Q: What is the target, and where is its site?

A: It is a DUF6880 family protein from Aeromonas, possibly a single domain. The site spans helices, loops and a bit of strand near the end of the sequence.

Q: Here is the target: MLLLEEVDAWPQLAQRLEQCTDADLQEDLSLLAGSTVRTWSSRLYQQGFIVVAVRLRRQLVANVVNQGKSTYYTGAASDLKKSLDYQAALKVEQEDGERPLCSPQEYLNQLYQQHKRKSSFWEAVRQKLPAITMSASGVQYQAENK

And the starting antibody Fv, numbered sequentially along each chain: VH: EVKLHQSGAELVNPGASVKISCKAPGYTFTDQSMEWVKQRPGHGLEWIGEIYPKDGKINYNEKFKDKATFTADTSSNTAYMQLSSLTSDDSAVYYCAKDPPAYWGQGTTVTVSS VL: DIELTQSPSSMYASLGERVTITCKASQDSKSPMNWFQQKPGKSPKTLIYHTSNLFDGVPSRFSGSGSGQDYSLIISSLEFEDMGIYYCLQMGEKADTFGGGTKLELK

Modelled complex:
């Protein structure tokens, strides 16, 4: 994988990341500082590569929460927020290529189902993301503006 | 309201096994865990464990890990609990519950004859 | 391991009386408390989820509160149909724990 100093070619990084499986991303990203991955995600989003930008944020969340790194839950909640904000920009009917992203609500349902017992993570999420509320069936996402 | 429907009462011999079913509406079956609860006559509620039907992940209460076995069939939206090596201490009402624990099944009475 | 201690284990109360049932956790897991009602021969019914939220169809005379290790269920004005056994439940990291129950009887 190319280092960030070569990324005057952000489209080339995006294309390489699009070719990676989620397992490859998980392995590669676990070796990088979270700040590096966040920088990549933000720049790729700015360049219009929204799907990979969301995937990078979801991998940051997964790396923290799957391993129970509770001291990093506030940062993971912030990355979760970015993933939702970025995906909202993708929502229009672009073209139908296959988009591998499940919806924000589906992603949140999966995350809650897998990690519902990690109460301090969900406390951090509730505190940072007022658009996420608790329900009898789990968590609900209320993305709105206007 | 979500309705969970459990299989009927069982009268079984000591040492046998029994398999209890719990059917949920399809729209909720894979989105949430299915939990199992034991209640002996005159006693409170005891958590046996849970299964996540989407990926098959199971958490057992340590007390029951050698007694209960969970499975789920997503094509029929049905979860199962098998109880093995039955003794009189296993005589109880067993409940399934979803989205823990917002919705409860009606209960299945298991009676182990002596 | 989390243990939940409900108090009282049983009580008598009069119609219209304010009833308070408590549930004390052995440690602060940061997990919310849930409350259930069970009538004889019936399955439990959910009253309160996530410490203070009323489940659909539960009368507004029920309320829940608490944090840390100390949680309460309150019935603001007892009605005849409120007789039964009440349980608290808390989700831990690996297992759920029920309280021992509180039997509520009409005086």
């Amino acid at each position: 994988m190319l280092l960030l100093e070569e990324v005057d070619a952000w489209p080339q990084l995006a294309q390489r990341l699009e070719q990676c499986t989620d397992a490859d991303l998980q392995e590669d990203l676990s070796l990088l500082a979270g700040s590096t991955v966040r920088t990549w995600s933000s720049r790729l989003y700015q360049q219009g590569f929204i799907v990979v930008a969301v995937r990078l944020r979801r991998q940051l969340v997964a790396n923290v929460v799957n391993q129970g790194k509770s001291t990093y839950y506030t940062g993971a909640a912030s990355d979760l927020k970015k993933s939702l904000d970025y995906q909202a920009a993708l929502k229009v009917e672009q073209e139908d290529g296959e988009r591998p992203l499940c919806s924000p609500q589906e992603y949140l349902n999966q995350l809650y189902q897998q990690h519902k017992r990690k109460s301090s993570f969900w406390e951090a999420v509730r505190q940072k993301l007022p658009a996420i509320t608790m329900s009898a069936s789990g968590v609900q996402y209320q993305a709105e503006n206007k | 309201e979500v309705k969970l429907h459990q299989s009927g009462a069982e009268l079984v011999n000591p040492g046998a096994s029994v398999k209890i079913s719990c059917k949920a509406p399809g729209y909720t079956f894979t989105d949430q865990s299915m939990e199992w609860v034991k209640q002996r006559p005159g006693h409170g509620l005891e958590w046996i464990g849970e299964i996540y039907p989407k990926d098959g992940k199971i958490n057992y209460n340590e007390k029951f890990k050698d007694k209960a076995t969970f499975t789920a069939d997503t094509s029929s939206n049905t979860a199962y609990m098998q109880l093995s090596s039955l003794t009189s201490d296993d005589s109880a009402v067993y409940y399934c519950a979803k989205d823990p624990p917002a919705y409860w099944g009606q209960g299945t009475t298991v009676t182990v004859s002596s | 391991d989390i243990e939940l201690t409900q108090s009282p284990s049983s009580m008598y109360a009069s119609l219209g009386e304010r009833v308070t049932i408590t549930c004390k956790a052995s440690q602060d897991s940061k997990s919310p408390m849930n409350w259930f009602q069970q009538k004889p021969g019936k399955s439990p019914k959910t009253l309160i989820y996530h410490t203070s939220n009323l489940f659909d169809g539960v009368p507004s005379r029920f309320s829940g509160s608490g944090s840390g290790q100390d949680y309460s269920l309150i019935i603001s004005s007892l009605e005849f149909e409120d007789m039964g056994i009440y349980y608290c439940l808390q989700m831990g990291e690996k297992a759920d724990t029920f309280g021992g129950g509180t039997k509520l009887e009409l005086k």

How do they meet?

A: Every structure and binding effect here is computed, not measured. Heavy Glu35 and Glu50 form salt bridges with target Lys116, as do heavy Glu50 and light Asp96 with target Arg117. Light Tyr49, His50 and Phe55 lie against the target stretch from Met134 to Ala136.

Q: Which direction does binding move with heavy Asp99→Tyr + light Lys94→Asp + light Asp96→Gln?

A: Sharply downward, in the prediction. Light Asp96 gives up the charge that pairs with target Arg117, whereas heavy Asp99 and light Lys94 only graze the target. The candidate has no reliable pose, and no single mutation can be blamed.

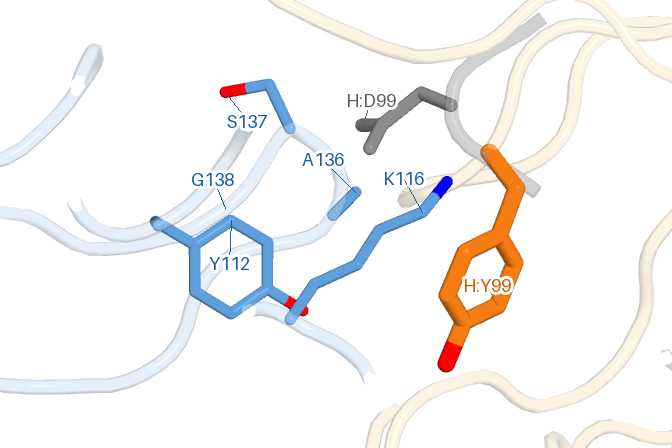
Heavy Asp99→Tyr is overlaid on the earlier pose, with the old side chain gray, the new one orange and target residues, including Lys116 and Ser137, blue. Here and below, any dashes link polar atoms that lie close in one sampled model; some don't hold up in repeat predictions, and the text doesn't count them.

Q: After light Asp96→Leu alone, does binding go down?

A: Yes, predicted binding falls steeply, and no dependable pose emerges. Leucine is similar in size to aspartate but cannot form a salt bridge with target Arg117, which suggests that the charge matters.

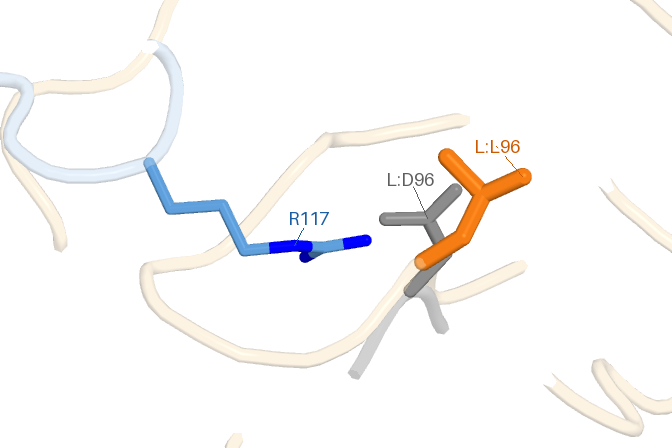
Light Asp96→Leu is overlaid on the earlier pose beside target Arg117.

Q: What is the net effect of heavy Pro100→Asn + light Lys30→Arg?

A: A predicted gain in binding, making this the current lead. In CDR-H3, proline hardly reaches target Lys116, while asparagine hydrogen-bonds to it and to the target Ser137 backbone. In CDR-L1, arginine turns a marginal contact into a salt bridge with target Glu123. Elsewhere, light Ser31 gains a hydrogen bond to target Ser119, and heavy Glu35 loses its bridge. Either mutation could be responsible.

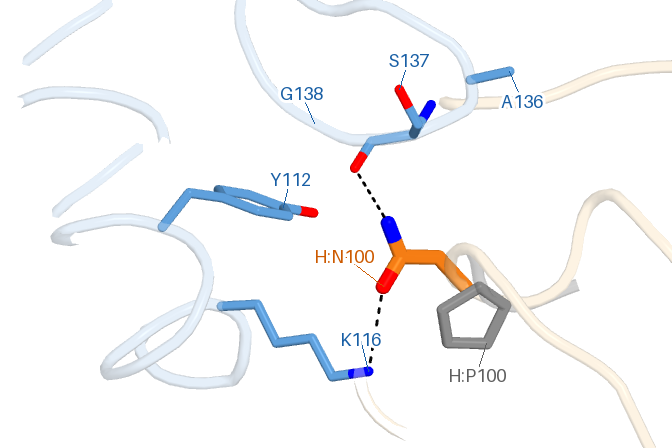
Heavy Pro100→Asn is shown with target Tyr112, Lys116 and Ser137.

Q: Which way does binding move with light Arg30→Asn + light Met91→Asp?

A: Far downward, as modelled, with no trustworthy pose. Asparagine cannot keep the bridge to target Glu123, and in CDR-L3 a short acid replaces the methionine resting against target Lys116 and Arg117. Those residues may need nonpolar contact along their stems, but the two effects are not separated.

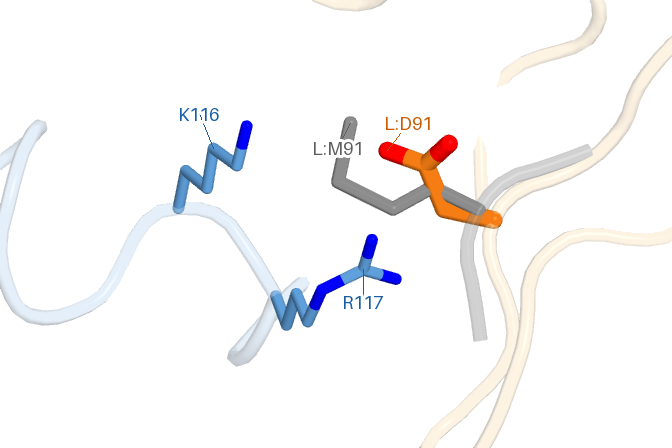
Light Met91→Asp is overlaid on the earlier pose near target Lys116 and Arg117.

Q: Does binding drop after light His50→Asn?

A: Yes, it is predicted to drop greatly. The CDR-L2 histidine sits against target Met134, and with asparagine the antibody cannot be placed with confidence. That modest contact does not readily explain so large a loss.

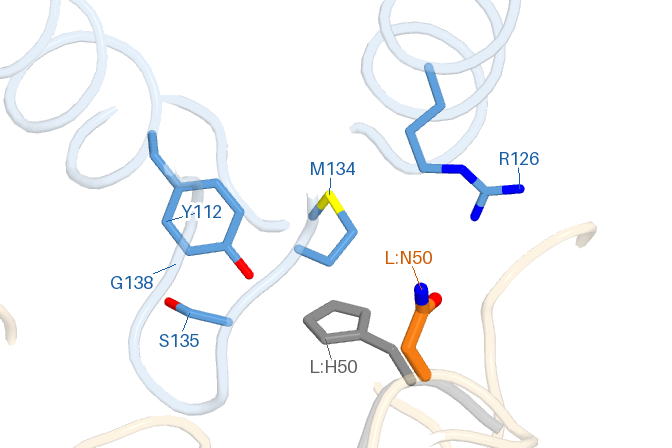
Light His50→Asn is overlaid on the earlier pose near target Arg126 and Met134.

Q: What is the net effect of giving the current lead light His50→Phe + light Asp96→Gln?

A: A large computed loss. Phenylalanine keeps the contact with target Met134 and adds target Trp122. Glutamine still hydrogen-bonds to target Arg117, but without a salt bridge, and heavy Glu50 and Asn100 lose their bonds to target Lys116. Given the leucine result, the missing charge is the likelier cause.

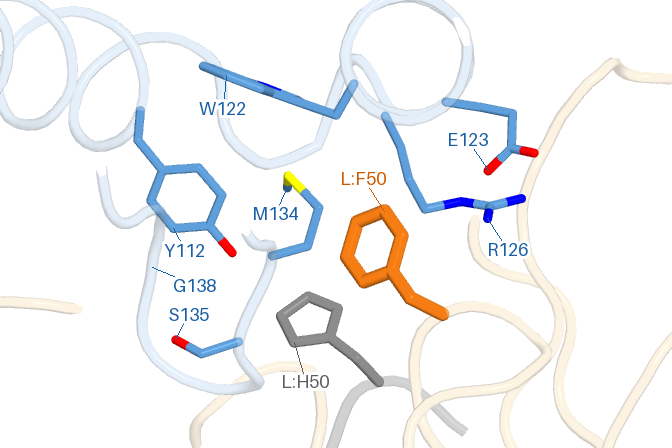
Light His50→Phe is shown with target Trp122, Arg126 and Met134.

Q: Where does binding go with heavy Asn59→Thr + light Arg30→Tyr + light Gly92→Leu?

A: It stays about flat in the prediction, so the current lead stands. Heavy position 59 loses only a faint contact with target Arg117, and light position 92 keeps its bond to that residue, which uses the binder's backbone. Tyrosine gives up the bridge to target Glu123. New contacts, such as heavy Asp31 with target Asn109, may compensate, or the bridge may be dispensable.

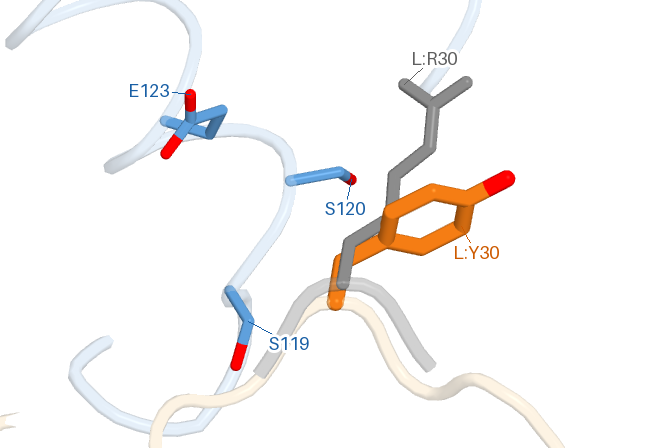
Light Arg30→Tyr is shown with target Ser119, Ser120 and Glu123.

Q: After heavy Lys57→Arg, does binding go down?

A: No, predicted binding goes up, and this becomes the current lead. The CDR-H2 lysine only brushes target Gln114, whereas arginine lies against it and hydrogen-bonds to the target Gln113 backbone. Its longer reach and flat, donor-rich tip probably help, since the charge is unchanged.

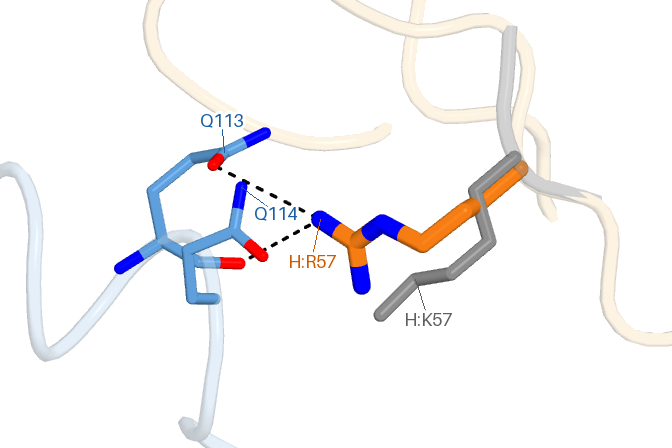
Heavy Lys57→Arg is shown with target Gln113 and Gln114.

Q: What is the net result of light Ser31→His?

A: A loss in modelled binding. The CDR-L1 serine hydrogen-bonds to target Ser119; histidine instead leans on that residue and bonds to the target Arg117 backbone. Meanwhile heavy Gln32 and Asn100 lose contacts with target Tyr112, so the bulkier ring may shift the wider fit.

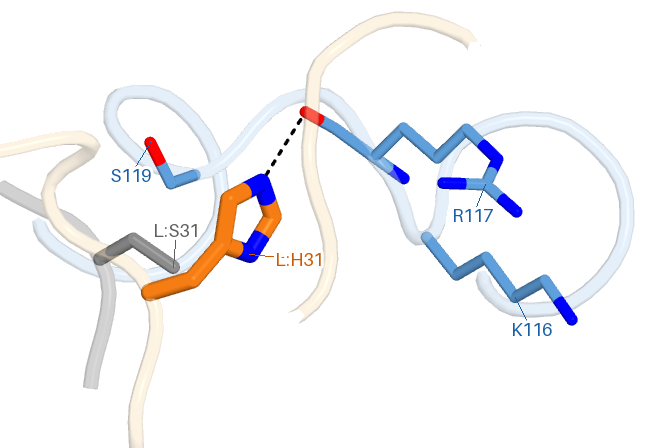
Light Ser31→His is shown with target Arg117 and Ser119.

Q: Which direction does binding take with heavy Glu50→Gln + heavy Arg57→Tyr + light Glu93→Asp?

A: Downward, by prediction. Glutamine trades salt bridges with target Lys116 and Arg117 for hydrogen bonds to target Gln113 and Arg117. Tyrosine stays against target Gln114 but lacks arginine's backbone bond, and light position 93 remains peripheral. The heavy mutations seem the likelier causes, though neither is isolated.

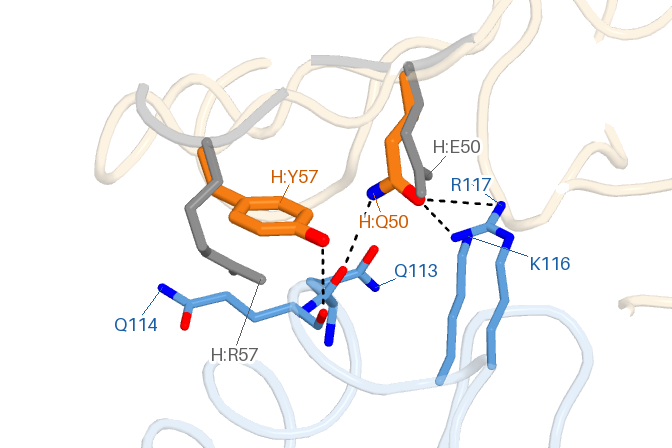
Heavy Glu50→Gln + heavy Arg57→Tyr are shown near target Gln113, Gln114, Lys116 and Arg117, with the old binder overlaid on the new pose.

Q: Does binding fall after heavy Ser33→Trp + heavy Lys54→Phe + heavy Asp99→Ser?

A: No, it is predicted to rise, and this candidate becomes the current lead. In CDR-H1, serine's hydrogen bond to target Lys116 gives way to a broad ring that covers target Gln113 and Lys116 and bonds to the Gln113 backbone. Heavy Phe54 scarcely meets the target, heavy Ser99 keeps the contact with target Ser137, and heavy Glu35 regains its bridge. Tryptophan is a plausible contributor, but the credit belongs to the set.

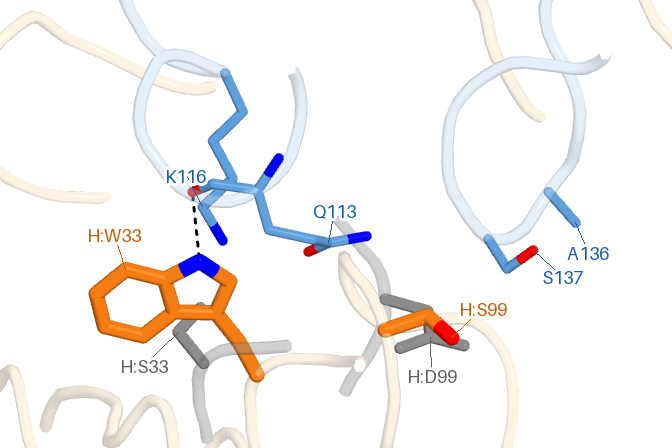
Heavy Ser33→Trp + heavy Asp99→Ser are shown with target Gln113, Lys116 and Ser137.

Q: What is the net effect of heavy Asp31→Glu + light Ser31→Ala + light Asp96→Ser?

A: A large predicted loss, with no credible pose. In the current lead, heavy Asp31 bonds to target Asn109 through its own backbone, and light Ser31 now only skims target Ser119. Removing the acid that faces target Arg117 is again the main suspect.

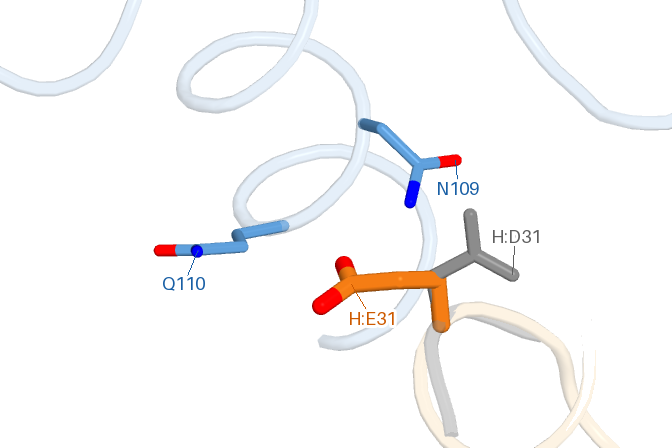
Heavy Asp31→Glu is overlaid on the earlier pose near target Asn109 and Gln110.

Q: Which way does binding move with light Ala95→Ser?

A: Nowhere much, as computed, so alanine stays. Both residues hydrogen-bond to target Arg117 through the CDR-L3 backbone, which probably leaves an added hydroxyl little to do.

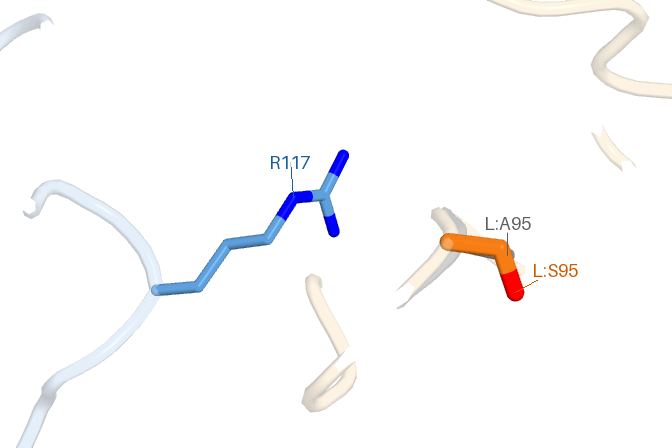
Light Ala95→Ser is shown beside target Arg117.

Q: With light His50→Asn made on the current lead, does binding go down?

A: No, predicted binding stays roughly level, and histidine is kept. Histidine now touches target Arg126 and Met134, while asparagine retains only Met134. The same mutation is very costly in the earlier background, so the intervening heavy mutations may make the interface less reliant on this spot.

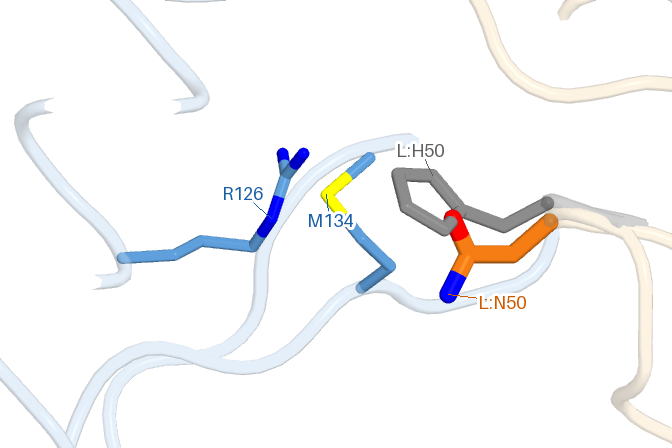
Light His50→Asn is shown with target Arg126 and Met134.

Q: Which design comes out best?

A: The one carrying heavy Ser33→Trp + Lys54→Phe + Lys57→Arg + Asp99→Ser + Pro100→Asn, together with light Lys30→Arg. Its predicted binding is far better than the starting design's, with moderate confidence in the modelled interface.

Its sequence is: VH: EVKLHQSGAELVNPGASVKISCKAPGYTFTDQWMEWVKQRPGHGLEWIGEIYPFDGRINYNEKFKDKATFTADTSSNTAYMQLSSLTSDDSAVYYCAKSNPAYWGQGTTVTVSS VL: DIELTQSPSSMYASLGERVTITCKASQDSRSPMNWFQQKPGKSPKTLIYHTSNLFDGVPSRFSGSGSGQDYSLIISSLEFEDMGIYYCLQMGEKADTFGGGTKLELK

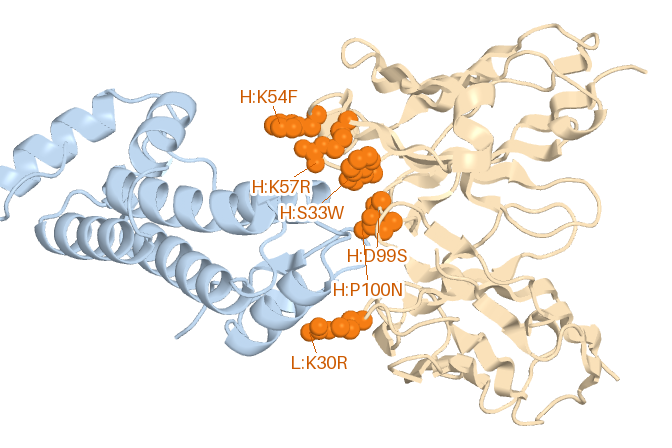
The whole final complex shows the target in pale blue, the binder in pale orange and the side chains changed from the start as orange spheres.

Q: What does this target want from a binder?

A: The predictions favor acids around target Lys116 and Arg117, most clearly light Asp96, joined by heavy Glu50 and Glu35, with nonpolar light Met91 alongside. They favor arginine at heavy 57, beside target Gln114. On the evidence of combined mutations, they also favor a large aromatic at heavy 33, a hydrogen-bonding amide at heavy 100 and, less firmly, arginine at light 30 facing target Glu123. Rings at light 49, 50 and 55 cover target Met134 to Ala136.

They disfavor neutralizing light 96, putting bulky histidine at light 31 and, less certainly, neutralizing heavy 50 or placing an acid at light 91. Whether light 50 can give up its ring depends on the rest of the design.